Reading the interface of a minibinder on a MerR family regulator

The starting design is a helical minibinder of 94 residues that rests two helices, and the loop joining them, against a MerR family transcriptional regulator from Gammaproteobacteria. Every structure and every effect on binding described here is computed rather than measured.

Target sequence, possibly one domain of the protein: MVKSETRIEGVVMDEGFVVTLAELTQLCGSSGRTLQLLVGEGVLRPRAGGAPGEWRFDGVAVQRARRALRLRHDLELNLSGTALALDLLDELEALRERIRALEHQLGTLGGRDRG

Starting design: MSKAEKKIEALFEKGYIDEETKKQFIEFSKEIPEELEKFIDALFKSNPDNPDPIVKAFLKIAKKLSKKSDKSFSKNQLKFLKGLKDLILKVIAS

A model of the two together, with the target as the first chain:
């Protein structure tokens, strides 16, 4: 049984909003084929299901699909290029967050670097 | 030797890339010499707080190779682009 607090076109979902491929196409304004190709490139990872008709996507996947489609359109990348660009951007943001956290910890240690 | 090839050789001599990556970069420097030269120039002008120069250079290469590819990159193109990504992360993290 799916428990959803958000209703999307015939599917009631709970605990993190789950949609089918068909619902994802409507949310993103994209084709099912394009979204299937994004899965094949590793941009999207279905929460469950083997065949495309059985796939389930959570809200994180919905936002990632929208981001991927905007990036692909705006930068005129093919799908492989979109996947690589997203991977690079994710890795750079993670690195930046780690460095920012370390700099904050060093700053709170009272200016050891300021001698 | 072209400007791009000289810069690629310098990356190898300084230990930023291995020999396999150097060969791949040199192969692609014949196809996109100006874009690859600009990428290398931008690489050392970027840092974790301002990665924009190298991100833009990477995306310009990816866009140019996308125009030469049908729907996805070839195996060689993917390997090349992953090599560029790994180099970005190596330099910016260091």
């Amino acid at each position: 049984m799916v428990k959803s607090e958000t209703r999307i076109e015939g599917v009631v979902m709970d605990e993190g909003f789950v949609v089918t491929l068909a619902e994802l196409t409507q949310l993103c304004g994209s084709s099912g084929r394009t979204l299937q190709l994004l899965v094949g490139e590793g941009v999207l990872r279905p929460r469950a299901g083997g065949a495309p008709g059985e796939w389930r996507f959570d809200g994180v996947a919905v936002q990632r699909a929208r981001r991927a489609l905007r990036l692909r359109h705006d930068l005129e990348l093919n799908l492989s290029g979109t996947a690589l660009a997203l991977d690079l951007l994710d890795e750079l943001e993670a690195l930046r967050e780690r460095i920012r956290a370390l700099e904050h910890q060093l700053g709170t240690l009272g200016g050891r670097d300021r001698g | 030797m072209s400007k791009a090839e000289k810069k690629i050789e310098a990356l190898f001599e300084k230990g930023y890339i291995d020999e396999e990556t150097k060969k791949q970069f040199i192969e692609f420097s014949k196809e996109i010499p100006e874009e690859l030269e600009k990428f290398i120039d931008a690489l050392f002008k970027s840092n974790p707080d301002n990665p924009d120069p190298i991100v833009k250079a990477f995306l310009k290469i990816a866009k140019k190779l996308s125009k030469k590819s049908d729907k996805s990159f070839s195996k060689n193109q993917l390997k090349f682009l992953k090599g560029l990504k790994d180099l970005i992360l190596k330099v910016i993290a260091s």

On binder helix 4, Phe58 and Leu59 meet target Leu88 and Leu75, Lys63 forms a salt bridge with target Glu76, and Ser66 hydrogen-bonds to the backbone of target Asn78. In the following loop, Lys71 pairs backbone to backbone with target Leu79, and Phe73 lies against the neighboring target residues. Binder helix 5 runs along target Leu84, Leu88, Leu92 and Leu95, with its Lys85 reaching target Asp87 and Glu91. At the edge, binder Pro48 touches target Ile99.

1. What does F73R do in the binder's connecting loop? It is predicted to be strongly deleterious. Phe73 nestles against target Asn78, Ser80, Gly81 and Leu84, and its backbone hydrogen-bonds to Ser80. With arginine, the binder cannot be placed reliably. A flexible, charged side chain is probably a poor substitute for a flat ring on this surface.

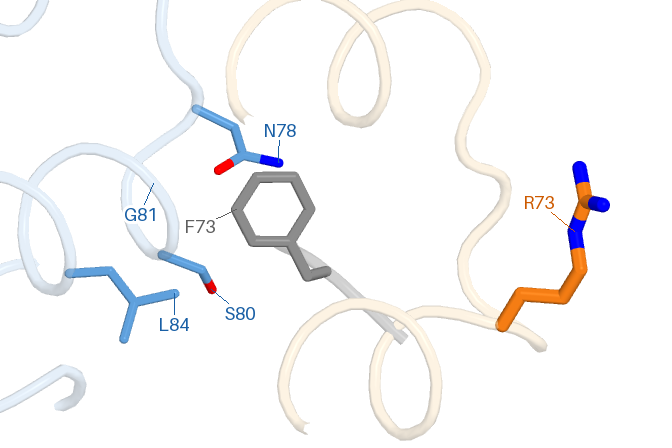
F73R overlaid on the earlier pose, with the old side chain gray, the new one orange, and target Asn78, Ser80, Gly81 and Leu84 blue. Here and below, any dashes link polar atoms that lie close in one sampled model; the text follows the consensus of the predictions, so the two can differ.

2. How does the starting design respond to L78Q/A93W in helix 5? The modelled interface deteriorates sharply. Binder Leu78 only grazes target Ser80 and Leu84, while Ala93 rests on target Leu95. Tryptophan may be too bulky there, but the new design has no dependable pose, and neither mutation is tested alone.

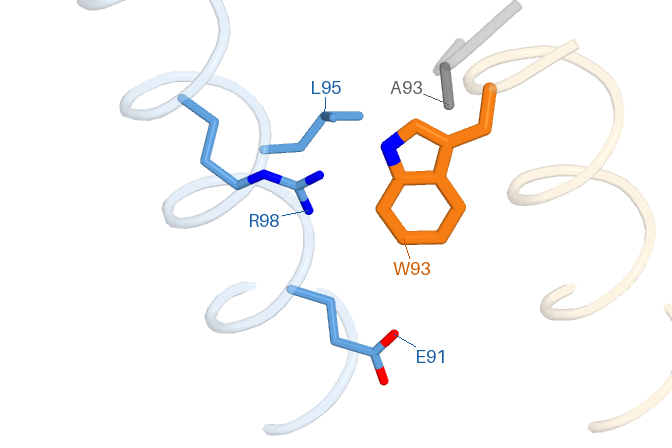
A93W superimposed on the earlier pose, beside target Glu91, Leu95 and Arg98.

3. What follows from S72N/L89D? The pair is computed to be highly unfavorable. Ser72 in the binder loop makes only glancing contact, whereas Leu89 in helix 5 lies against target Glu91 and Leu92. The new contacts are uncertain. Aspartate would replace nonpolar packing with a negative charge beside Glu91, a plausible cost, though S72N may contribute.

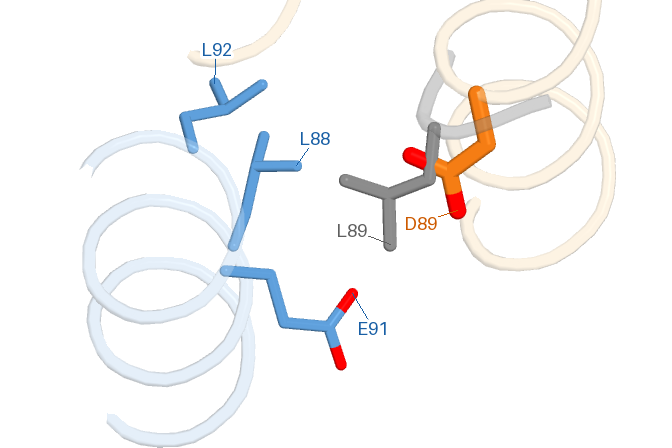
L89D with target Leu88, Glu91 and Leu92.

4. And what of S72Q alone? The modelled interface improves greatly. Where serine merely brushes target Glu41, Asn78 and Ser80, glutamine hydrogen-bonds to Glu41, and binder Leu78 also settles against target Leu84. The longer side chain probably brings its amide within easy reach of the carboxylate. S72Q is carried forward in the best design so far.

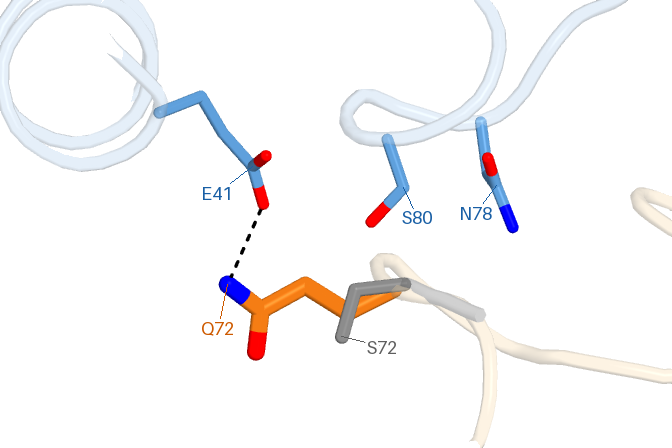
S72Q with target Glu41, Asn78 and Ser80.

5. What happens when P48L/D52S is added? The result is computed to be unfavorable. In the best design so far, neither Pro48 in a loop nor Asp52 in helix 4 keeps a consistent target contact. Leu48 gains packing against target Leu95, Arg96 and Ile99, while Ser52 stays uninvolved. The added contacts do not explain the decline; losing proline's rigidity or aspartate's charge may affect the binder itself.

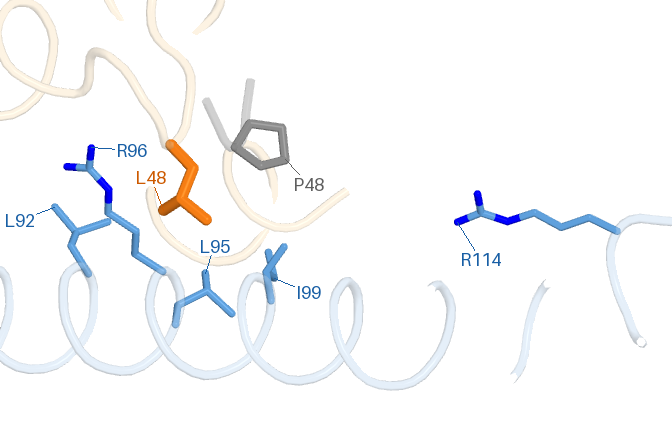
P48L near target Leu92, Leu95, Arg96 and Ile99.

6. How does P48E/Q72S compare with the best design so far? It is predicted to be deleterious. Binder Glu48, like the proline, finds no lasting partner. The restored Ser72 hydrogen-bonds to target Glu41 and Ser80, but binder Ile92 and Ala93 lose their contacts with target Leu92 and Leu95. A bond to Glu41 thus seems insufficient by itself, although the two mutations cannot be separated here.

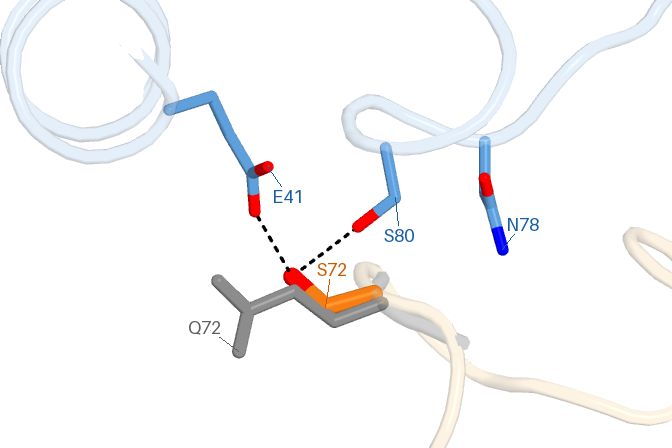
Q72S beside target Glu41, Asn78 and Ser80.

7. What is the effect of D49G, in the loop before helix 4? The modelled interface deteriorates. Neither aspartate nor glycine holds a target contact. Elsewhere, binder Lys71 is no longer near the like charge of target Arg33, and binder Leu78 leaves target Leu84. Glycine may loosen the loop, but the local contacts offer no explanation.

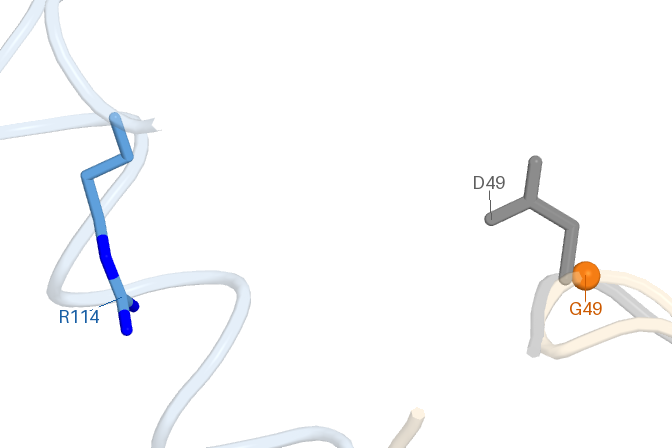
D49G with target Arg114.

8. How does K85H in helix 5 fare? It is computed to be very unfavorable. Lys85 lies along target Leu88 and forms a salt bridge with target Glu91. Histidine touches target Asp87 and Leu88 but makes no bridge, and binder Leu78 loses contact with target Leu84. Shorter and mostly uncharged, histidine probably cannot serve this acidic patch as lysine does.

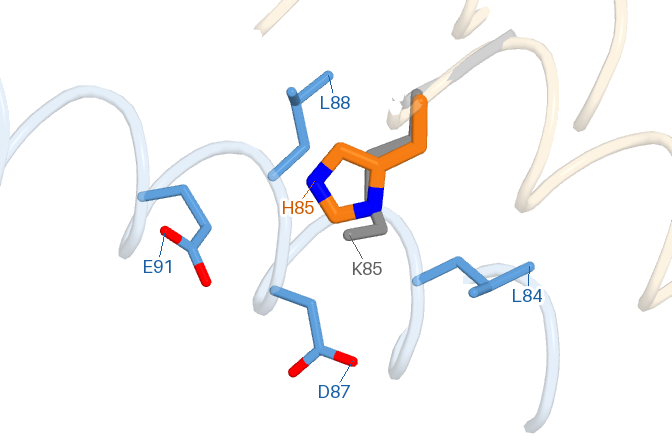
K85H among target Leu84, Asp87, Leu88 and Glu91.

9. What comes of S66T/K85V, one mutation in each contacting helix? Together they are predicted to be severely deleterious. Binder Ser66 ordinarily hydrogen-bonds to target Asn78, and Lys85 pairs with target Glu91; the mutated binder has no trustworthy placement. Valine cannot form that salt bridge, and threonine adds bulk beside the target loop, so either could be responsible.

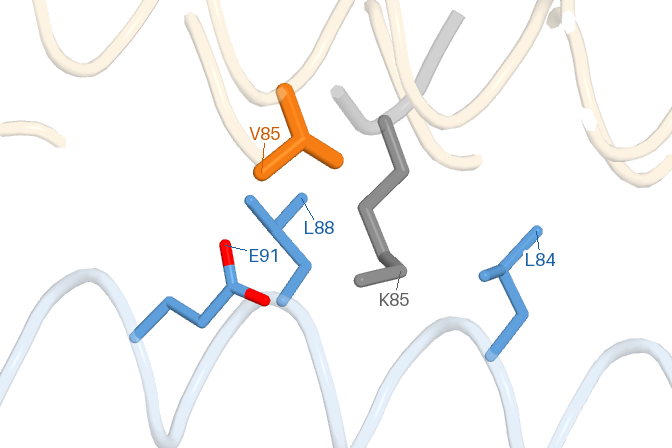
K85V with target Leu84, Leu88 and Glu91.

10. What about S66Y/K71N? The modelled interface deteriorates greatly. Binder Ser66 fits against target Leu77 and Asn78, while Lys71 bonds through its backbone to target Leu79. No reliable arrangement emerges for the new design. Asparagine could in principle keep the backbone bond, which makes the large tyrosine ring the likelier, though unproven, cause.

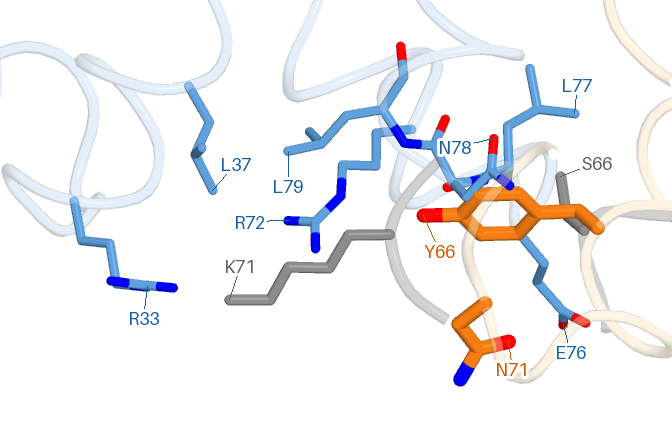
S66Y/K71N overlaid on the earlier pose, near target Arg33, Arg72, Leu77, Asn78 and Leu79.

11. What does S66T do by itself? It is computed to be strongly unfavorable. Serine hydrogen-bonds to both the backbone and the side chain of target Asn78. Threonine keeps the backbone bond and the packing against target Leu77 and Asn78, but loses the side-chain bond. Binder Phe73 also leaves target Leu84, while Ile92 gains target Leu95. The extra methyl group seems to disturb a close polar fit.

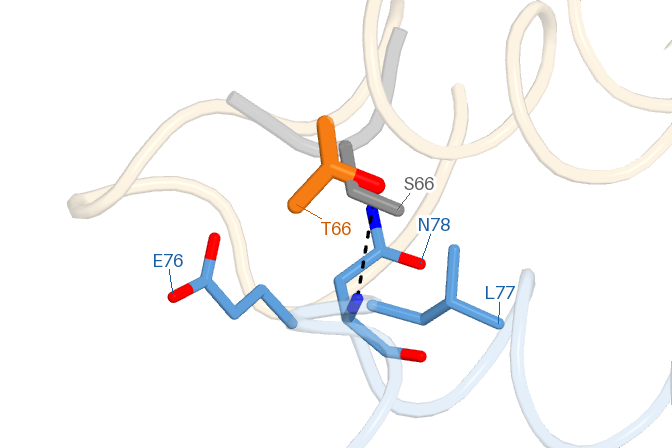
S66T against target Glu76, Leu77 and Asn78.

12. How does the combination F25L/S66T behave? It is predicted to be highly deleterious relative to the best design so far. Phe25, in binder helix 2, has no regular contact with the target, and the new complex is too uncertain to read. Since S66T is very costly alone, this says little about F25L.

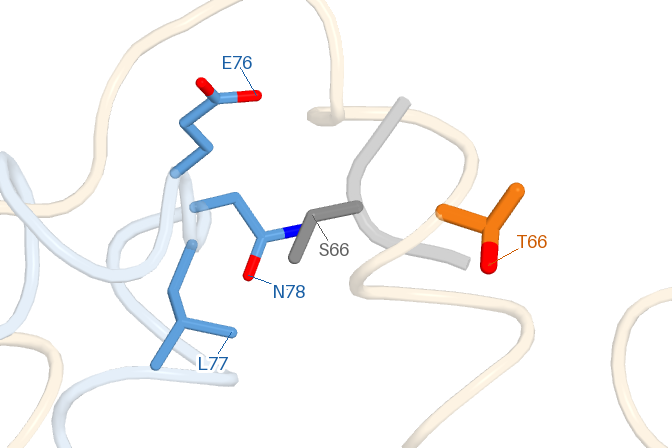
S66T superimposed on the earlier pose, with target Glu76, Leu77 and Asn78.

13. What results from D49L/F58W? The pair is predicted to be roughly neutral and is not kept. In helix 4, Trp58 reaches target Leu84 and Ala85 as well as the Leu88 that phenylalanine touches. Binder Leu49 skims target Arg96, Ile99 and Glu103, and Pro48 regains target Ile99. However, binder Phe73 loses target Leu84, and binder Leu89 loses target Leu88, so gains and losses may cancel.

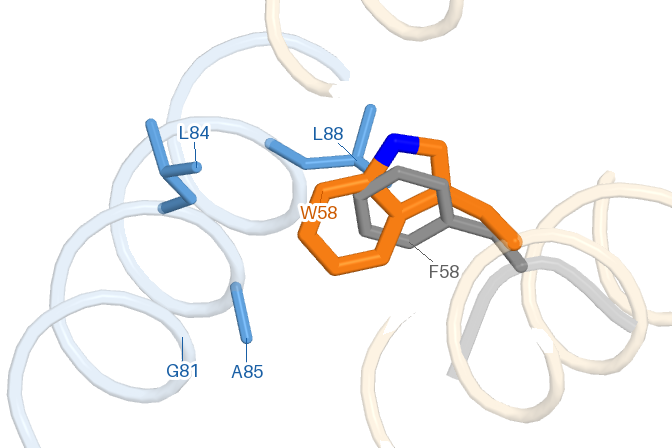
F58W with target Gly81, Leu84, Ala85 and Leu88.

14. What does K71D/L78R do to the loop and helix 5? The modelled interface improves. Lys71 sits near the like charge of target Arg33, whereas Asp71 forms a salt bridge with target Arg72 and backbone bonds with target Leu79 and Ser80. Binder Arg78 trades leucine's packing against target Leu84 for a salt bridge to target Glu41 and a hydrogen bond to Ser80. The backbone of binder Asp70 also bonds to target Asn78, though Ile92 loses target Leu92. Better charge matching probably explains the gain, and both mutations join S72Q in the best design so far.

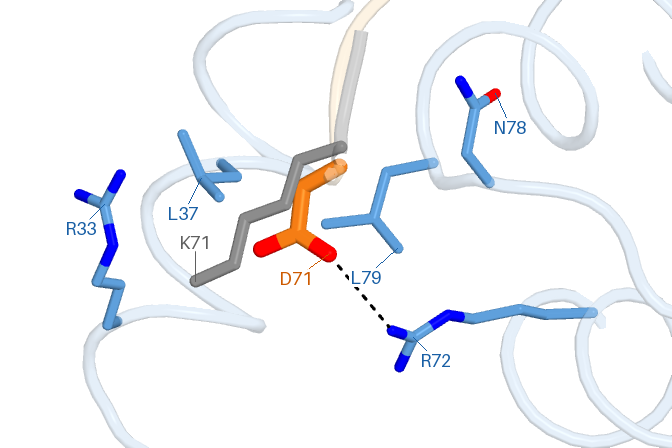
K71D near target Arg33, Leu37, Arg72, Asn78 and Leu79.

15. How does that design take F73Y/R78K? The change is predicted to be about neutral, so the best design so far stands. Tyrosine reproduces phenylalanine's contacts with target Asn78, Ser80, Gly81 and Leu84. Lysine keeps the bridge to target Glu41 but lacks arginine's bond to Ser80. An aromatic ring and a positive charge appear to be the features that matter.

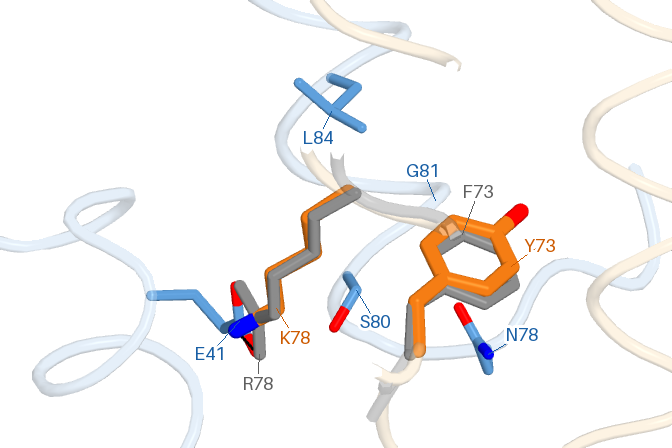
F73Y/R78K with target Glu41, Asn78, Ser80, Gly81 and Leu84.

16. What is the effect of P51T/D70G? It is computed to be favorable, and both mutations are kept. In helix 4, Thr51 meets target Leu92, where proline has no stable contact. In the loop, Gly70 preserves aspartate's backbone bond to target Asn78, and binder Ile92 gains target Leu95. The new packing or a more adaptable loop could account for the gain; neither mutation is isolated.

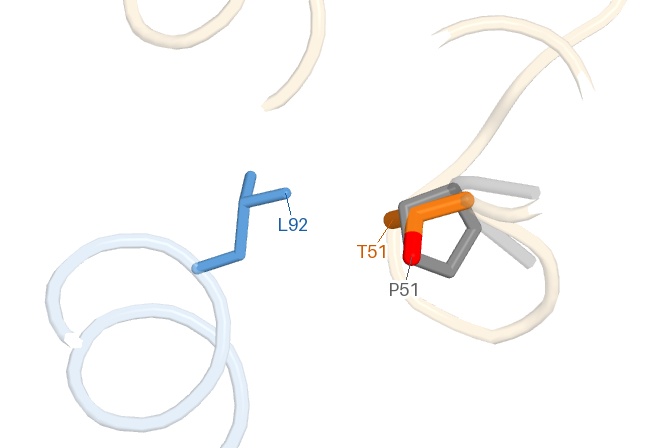
P51T beside target Leu92.

The best design overall carries P51T/D70G/K71D/S72Q/L78R. Its interface is modelled with confidence and is predicted to be far better than that of the starting design.

Final sequence: MSKAEKKIEALFEKGYIDEETKKQFIEFSKEIPEELEKFIDALFKSNPDNTDPIVKAFLKIAKKLSKKSGDQFSKNQRKFLKGLKDLILKVIAS

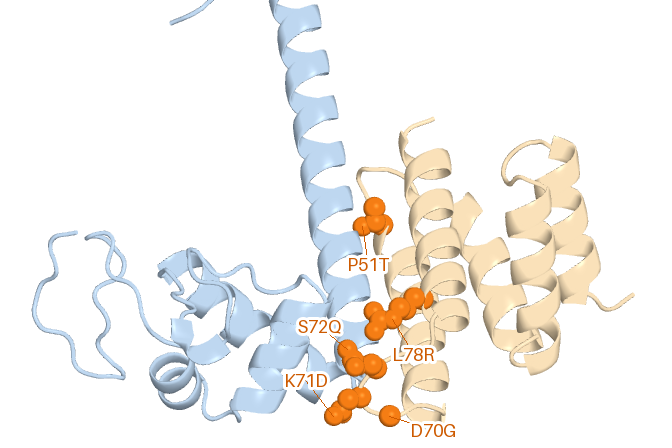
The whole final complex, with the target pale blue, the binder pale orange, and the side chains that differ from the start as orange spheres.

For this target, the predictions favor a nonpolar face bordered by matched charges. Binder Val55, Phe58 and Leu59 on helix 4, with Leu81, Ile88, Leu89, Ile92 and Ala93 on helix 5, cover the target's leucine-rich surface, and Thr51 extends that cover. Around it, positive side chains at binder positions 63, 78 and 85 meet target Glu76, Glu41 and Glu91, while an acidic one at 71 meets target Arg72.

Near the target's loop, the models prefer a small serine at binder position 66 for bonding to Asn78, glutamine at 72 for reaching Glu41, and phenylalanine or tyrosine at 73. Single mutations argue against threonine at 66, arginine at 73, histidine at 85 and glycine at 49. Paired mutations caution, less firmly, against tyrosine at 66, aspartate at 89, tryptophan at 93 and replacing Pro48. Extra contact alone does not reliably improve predicted binding, so new packing is best sought where it leaves the existing polar contacts and the packing around them intact.